# Nanobody mutations against a Mycena Smr domain-containing protein

Target, an Smr domain-containing protein from Mycena: MCTSAHEAHNLRKKDGEIDVHGLFVPEAIKKVTTALQTAILDGRKDLRVIVGKGLHSKDNRPRLRPEIMKEMERQNIPCHIHASNAGVLILTVPS

Starting nanobody, numbered sequentially along the chain: EVQLVESGGGVVQPGGSLRLSCVASRIDVSKTPMAWYRQTPGNQRDWLATIFVRGITLYADSVKGRFTVSRDNAKNTVYLQMNSLRPEDTALYYCRDFFGKYWGQGTLVTVSS

In silico complex, binder last:
Amino acid sequence: MCTSAHEAHNLRKKDGEIDVHGLFVPEAIKKVTTALQTAILDGRKDLRVIVGKGLHSKDNRPRLRPEIMKEMERQNIPCHIHASNAGVLILTVPS
Amino acid sequence: EVQLVESGGGVVQPGGSLRLSCVASRIDVSKTPMAWYRQTPGNQRDWLATIFVRGITLYADSVKGRFTVSRDNAKNTVYLQMNSLRPEDTALYYCRDFFGKYWGQGTLVTVSS
């Protein structure tokens, strides 16, 4: 069976970049790990993950950026915020 | 320091199967992504497969459907089940913390008729 159109769309257009904003954390993690496969095969050094800034969220709702960063730490996946765009995370692609 | 000991390599005919093992120490295979690589003489190491902390597995296209990565957390061991082996699978096989830098000694797989 072919992969879903959602997966194909997210992996092909901005090389080394995927957009997970608006997703629940487990779904975002699955997309990140799948995108790492493509990034490895393409020989990339990093993967850019668009998480959105989440600055308008209510105090009692977790913002996507900190929840994804916390999950990356639990998964032992190296991750940092883009130096000039707080809505983007940078993940290390192993060589 | 991290220690990784690969084993299970050997000589097998085309179409055959082998299961490689990687026993780790000073790293908890249940808490970090673990990966398999292989290297032929004169070439860089090629990534083959990764098993992530929550169990997602990824494979290089060249081995997808033939190789399966798994782990036994109680034994702190990662496995690579290799089926339908081909002569081009002949290589030295390594496991590694996917994001780490330490390499073990590797285990040699030779596929020849």
């Amino acid at each position: 069976m072919c992969t879903s159109a959602h997966e194909a769309h997210n992996l092909r257009k901005k090389d080394g970049e995927i957009d997970v904003h608006g997703l629940f954390v487990p779904e975002a993690i699955k997309k990140v790990t799948t995108a790492l496969q493509t990034a490895i095969l393409d020989g990339r050094k990093d993967l850019r993950v668009i998480v959105g800034k989440g600055l308008h969220s209510k105090d009692n709702r977790p913002r996507l950026r900190p929840e994804i960063m916390k999950e990356m730490e639990r998964q032992n996946i190296p991750c940092h915020i883009h130096a000039s765009n707080a809505g983007v995370l940078i993940l290390t692609v192993p060589s | 320091e991290v220690q990784l000991v690969e084993s299970g390599g050997g000589v097998v005919q085309p179409g055959g199967s082998l299961r490689l093992s990687c026993v780790a120490s000073r790293i908890d295979v249940s808490k970090t992504p673990m990966a398999w690589y292989r290297q032929t003489p004169g070439n860089q190491r090629d990534w083959l497969a990764t098993i992530f902390v929550r169990g997602i597995t990824l494979y290089a296209d060249s081995v997808k459907g033939r190789f399966t990565v798994s782990r036994d957390n109680a034994k702190n061991t990662v496995y690579l089940q290799m089926n339908s082996l081909r002569p081009e699978d002949t290589a030295l096989y390594y496991c590694r913390d996917f994001f780490g830098k330490y390499w073990g000694q590797g285990t040699l797989v030779t596929v020849s008729s």

All structures and binding effects described here are computed, not measured.

## CDR3 and the middle of CDR2

What does F99Y do in the nanobody's CDR3, where F99 rests against the target's I77, P78 and P94?

The mutation is predicted to be beneficial, and this variant becomes the parent, the design on which further mutations are made. Y99 keeps both proline contacts, trades I77 for T92, and hydrogen-bonds to the T92 backbone. The added hydroxyl probably anchors a ring that already suits the nonpolar prolines.

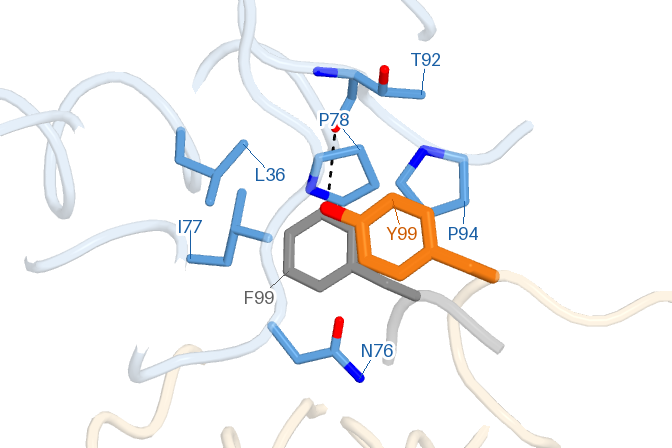
F99Y near target I77, P78, T92 and P94, with the old side chain gray, the new one orange and target residues blue. Throughout, dashed lines are the polar contacts of just the one model drawn; the text counts only contacts that most of the models share.

In CDR2, G55 only grazes target Q75. How does G55S fare?

Predicted binding is essentially unchanged, so the parent stays. The nanobody shifts, gaining hydrogen bonds to target Q37 but losing one to Q75. S55 itself makes no lasting target contact, which may be why it matters little.

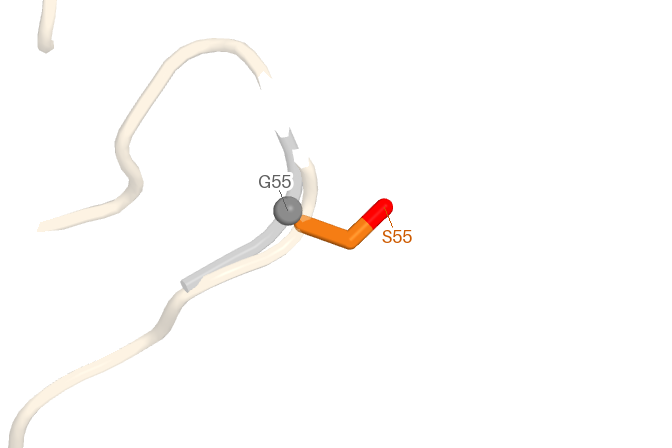
G55S, with the parent laid onto the variant's pose and no target residue close enough to draw.

Y99 touches target P78, T92 and P94 and hydrogen-bonds to the T92 backbone. What follows from Y99N?

This variant is far less likely to bind, by the model, which cannot place it reliably on the target. Asparagine can form hydrogen bonds, but it is probably too short and polar to replace a ring lying across the prolines.

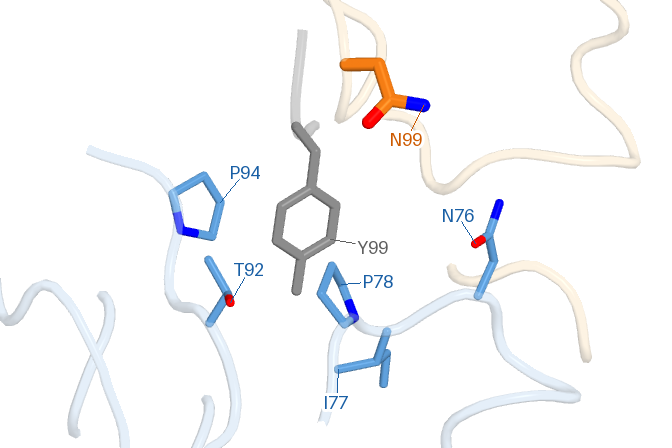
Y99N laid onto the parent's pose, near target P78, T92 and P94.

What is the effect of I56L, at a CDR2 position that contacts target T33 and Q75?

Predicted binding is improved, and I56L joins F99Y in the parent. L56 still touches T33 but no longer Q75, and the nanobody's V53 loses a backbone hydrogen bond to Q75. These changes do not explain the gain. Leucine, branching farther from the backbone, may simply sit more comfortably in the loop.

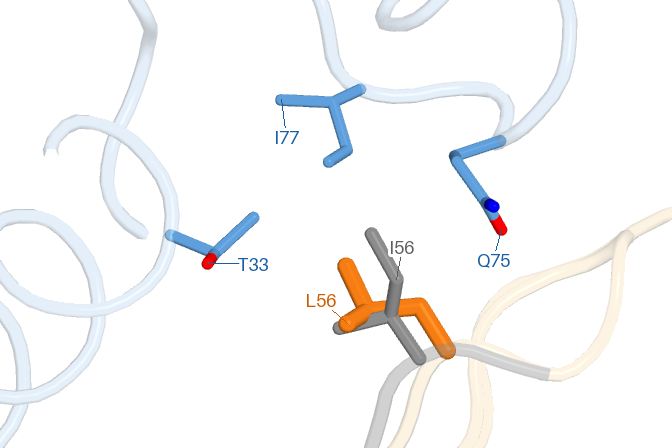
I56L beside target T33, Q75 and I77.

How does Y99K compare, with lysine replacing the ring that meets target P78, T92 and P94?

It is predicted to be strongly deleterious, and no trustworthy binding arrangement emerges. Lysine has length, but its flexible chain and charged tip are probably a poor match for this largely nonpolar patch.

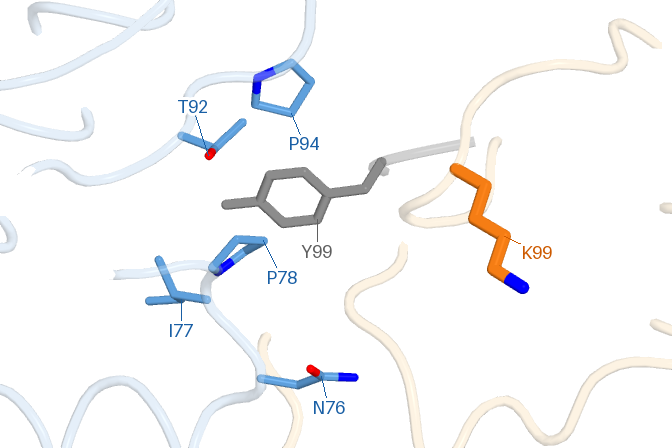
Y99K laid onto the parent's pose, near target P78, T92 and P94.

## CDR1 and CDR3 at the target's loops

P33, in the nanobody's CDR1, lies against target N76. What happens with P33L?

Predicted binding is sharply reduced, and the variant's position on the target becomes uncertain. Proline is compact and restricts the backbone, so leucine may either crowd N76 or loosen the shape of CDR1.

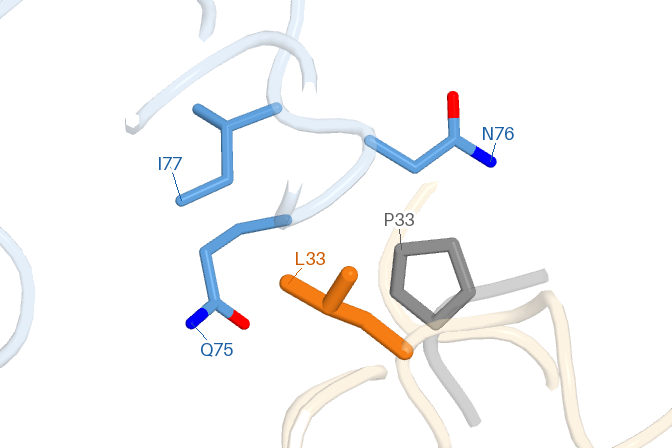
P33L beside target Q75, N76 and I77.

And F98R, where the CDR3 phenylalanine touches target I40 and P94?

The mutation is expected to hurt badly, and the model finds no convincing complex. Both target residues are nonpolar, so arginine would probably trade a hydrophobic contact for a partly buried charge with no partner.

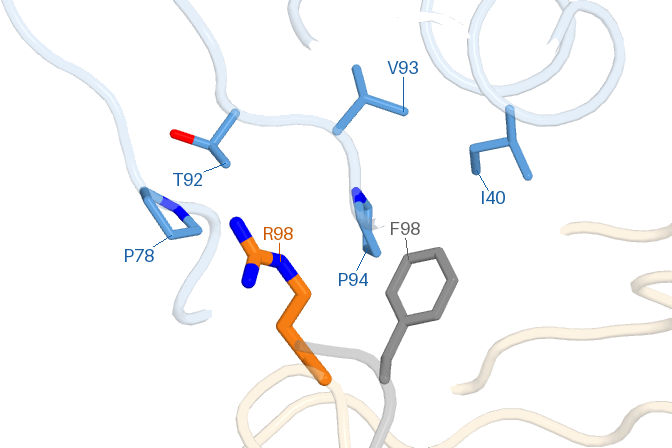
F98R laid onto the parent's pose, near target I40, P78 and P94.

## CDR2 along the target's helices

The nanobody's R54 touches target R74 and Q75, with its charge near that of R74 and a backbone hydrogen bond to Q75. What does R54A bring?

The variant is more likely to bind, by the model, and the parent now carries R54A + I56L + F99Y. A54 keeps both contacts and the hydrogen bond, while the nanobody's L56 gains a backbone hydrogen bond to Q75. Removing the repulsion between the arginines probably lets the loop settle closer.

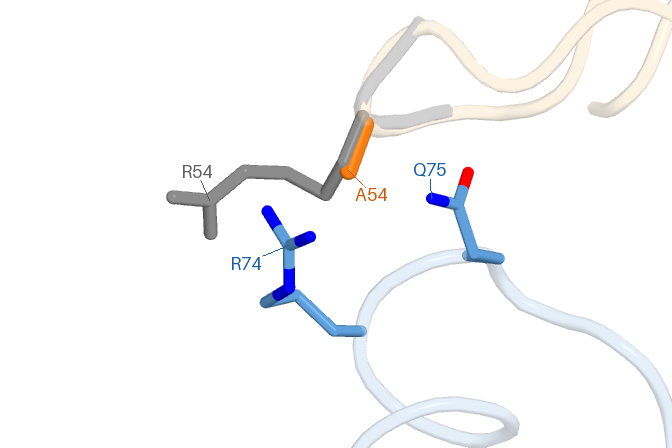
R54A beside target R74 and Q75.

CDR2 residue L58 lies against T33, L36 and Q37 on a target helix. How does L58S turn out?

Predicted binding is greatly reduced. S58 hydrogen-bonds to target T33 and T34, and the nanobody shifts. Its framework Y37 now reaches target Q37 and L41, but CDR1 loses contacts with N76 and framework W47 leaves I40. The new polar contacts apparently cannot make up for leucine's nonpolar fit against the helix.

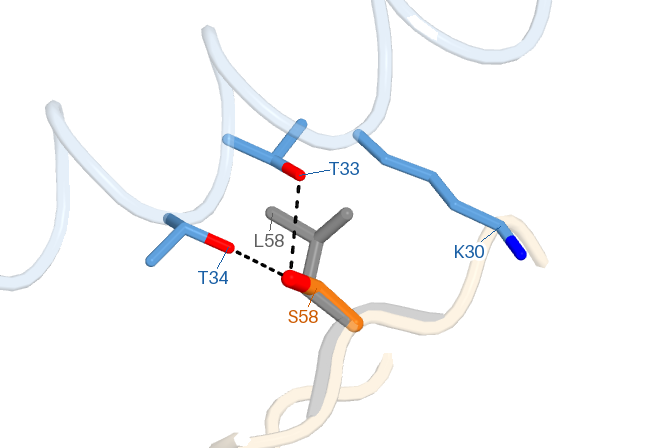
L58S, with the parent laid onto the variant's pose, near target K30, T33 and T34.

In the current parent, L56 touches target T33 and Q75 and has a backbone hydrogen bond to Q75. What comes of L56Y?

This change is predicted to be highly deleterious. Y56 retains only the T33 contact. The nanobody's F52 also loses touch with Q75, and V53 loses a backbone hydrogen bond to it. Despite small gains at target N76 and I77, the bulky ring seems to pry CDR2 away from Q75.

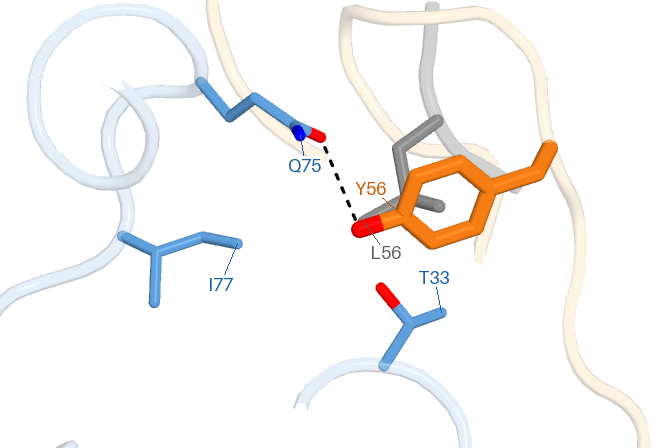
L56Y beside target T33, Q75 and I77.

F52, also in CDR2, sits against target Q75 and I77. What is expected of F52N?

Binding is expected to suffer heavily, and the model cannot settle on a placement. A small polar amide probably leaves the space beside I77 unfilled.

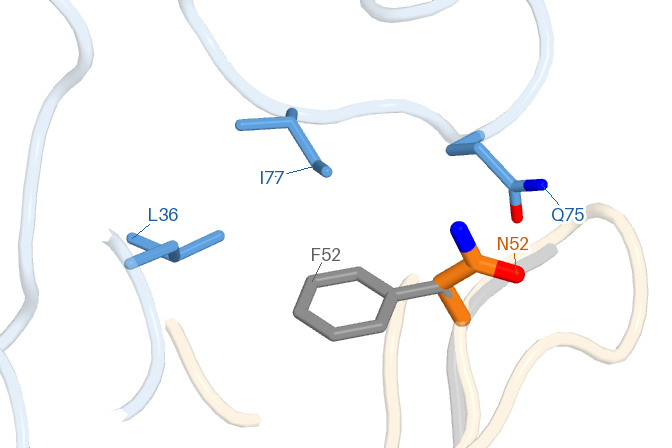
F52N laid onto the parent's pose, near target L36, Q75 and I77.

What about F52P, which puts proline in place of the same ring against target Q75 and I77?

It too is far less likely to bind, by the model, with no dependable pose. Proline lacks phenylalanine's reach and removes a backbone NH, so it may distort CDR2 as well as leave a gap.

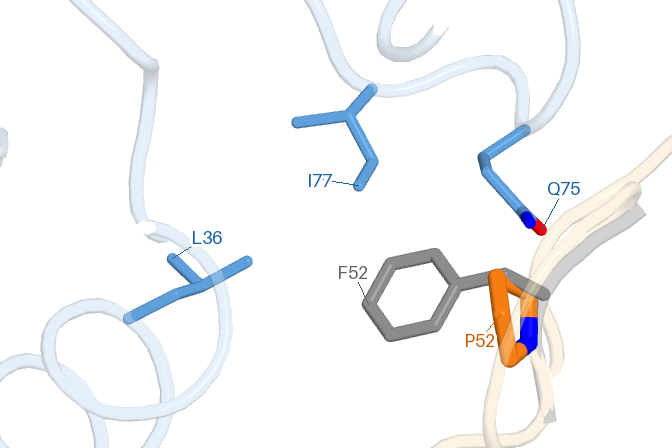
F52P laid onto the parent's pose, near target L36, Q75 and I77.

With A54 and L56 now on either side, G55 still just brushes target Q75. How does G55S behave in this setting?

It is predicted to be neutral and is not carried forward. S55 brushes Q75 as glycine did. Elsewhere, the nanobody's Y99 picks up target V93 while A54 loses its packing against Q75. Position 55 appears to lie at the edge of the interface, where serine adds little.

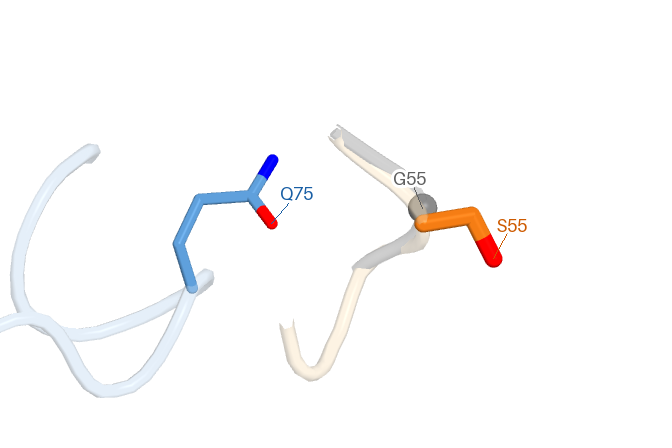
G55S beside target Q75.

## Side chains of CDR3 and CDR2

What does Y99R do to the site where tyrosine contacts target P78, T92 and P94 and hydrogen-bonds to the T92 backbone?

Predicted binding is reduced, though not drastically. R99 holds on to P78 but loses T92, P94 and the hydrogen bond. Arginine's long chain and flat end may partly imitate a ring, which could explain why it keeps a contact in a way that asparagine and lysine apparently cannot.

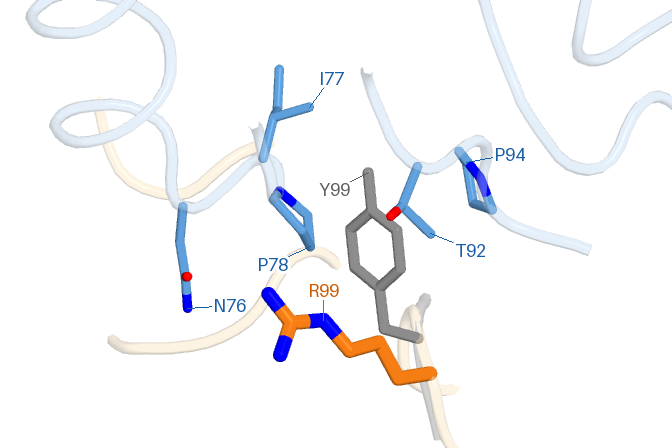
Y99R near target P78, T92 and P94.

How does F52V fare, with a branched nonpolar side chain replacing the ring against target Q75 and I77?

The mutation is expected to hurt severely, leaving no reliable model of the complex. Valine is hydrophobic, but probably too short to fill the space that phenylalanine occupies.

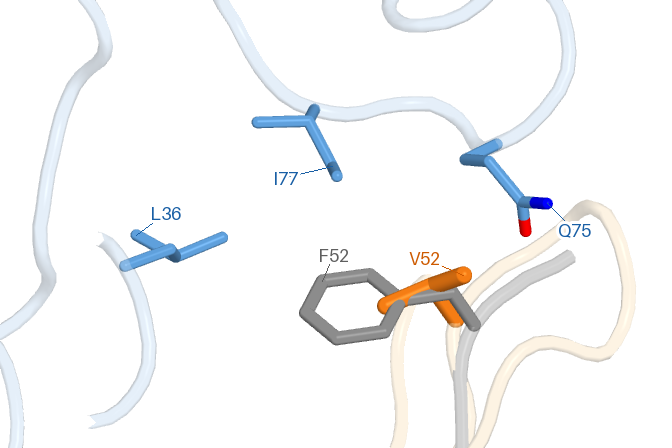
F52V laid onto the parent's pose, near target L36, Q75 and I77.

What results from L58K, where leucine meets target T33, L36 and Q37?

Predicted binding is much reduced, and the variant cannot be placed with confidence. Lysine would bring a charge up against L36. Taken with the serine variant, this suggests that the position needs a nonpolar side chain.

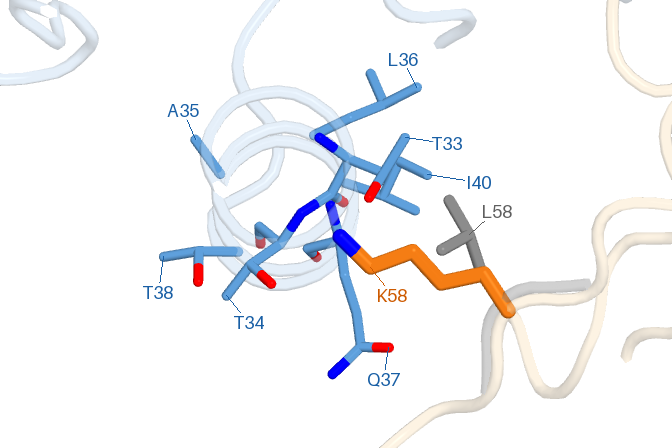
L58K laid onto the parent's pose, near target T33, L36 and Q37.

And how does F52L compare, with leucine taking over from the phenylalanine at target Q75 and I77?

It is predicted to be strongly deleterious, again without a credible bound arrangement. Since asparagine, proline, valine and leucine all fare badly here, the site probably needs the size and flat face of an aromatic ring, and hydrophobicity alone is not enough.

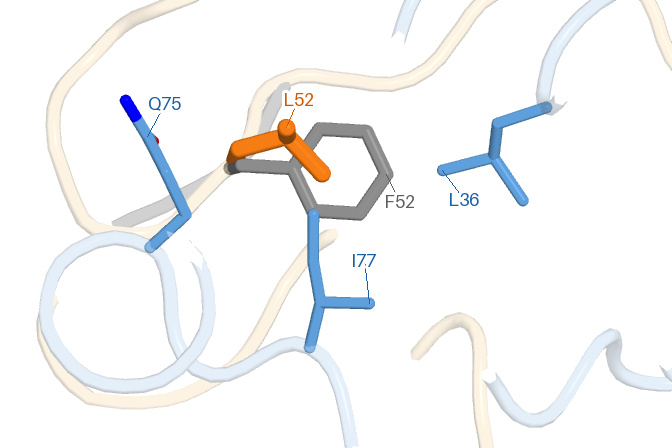
F52L laid onto the parent's pose, near target L36, Q75 and I77.

## The whole interface

The best design overall carries R54A + I56L + F99Y. Its predicted binding is greatly improved over the starting nanobody, and its interface is modelled with confidence.

Final nanobody: EVQLVESGGGVVQPGGSLRLSCVASRIDVSKTPMAWYRQTPGNQRDWLATIFVAGLTLYADSVKGRFTVSRDNAKNTVYLQMNSLRPEDTALYYCRDFYGKYWGQGTLVTVSS

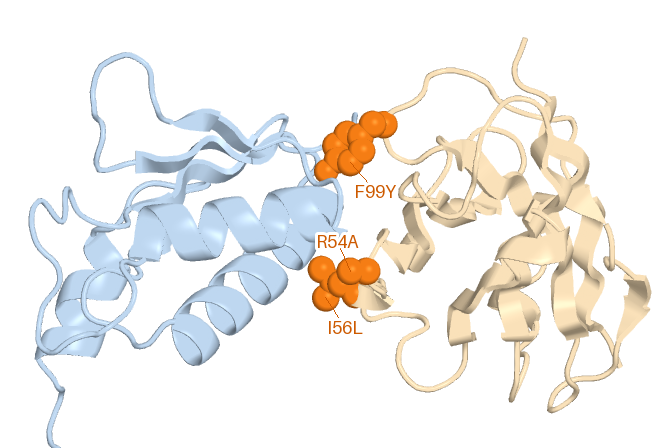
The final complex, with the target pale blue, the nanobody pale orange and the mutated side chains as orange spheres.

The predictions favor aromatic rings at nanobody positions 52, 98 and 99. F52 meets target Q75 and I77, F98 meets I40 and P94, and Y99 covers P78 and P94 while hydrogen-bonding to the T92 backbone. Along the target helix from T33 to L41, they favor leucine at nanobody positions 56 and 58. Framework W47 and the Y59 backbone also contact this helix, though neither is tested by mutation.

Near target R74 to N76, the modelled fit rests on backbone hydrogen bonds from the nanobody's K31, V53, A54 and L56. The predictions favor keeping proline at position 33 and a small, uncharged side chain at 54, while glycine and serine serve about equally at 55.

The changes to avoid, by the model, are a positive charge at nanobody positions 54, 58, 98 or 99, a small polar residue at 52, 58 or 99, a bulky ring at 56, leucine at 33, and the loss of the ring at 52.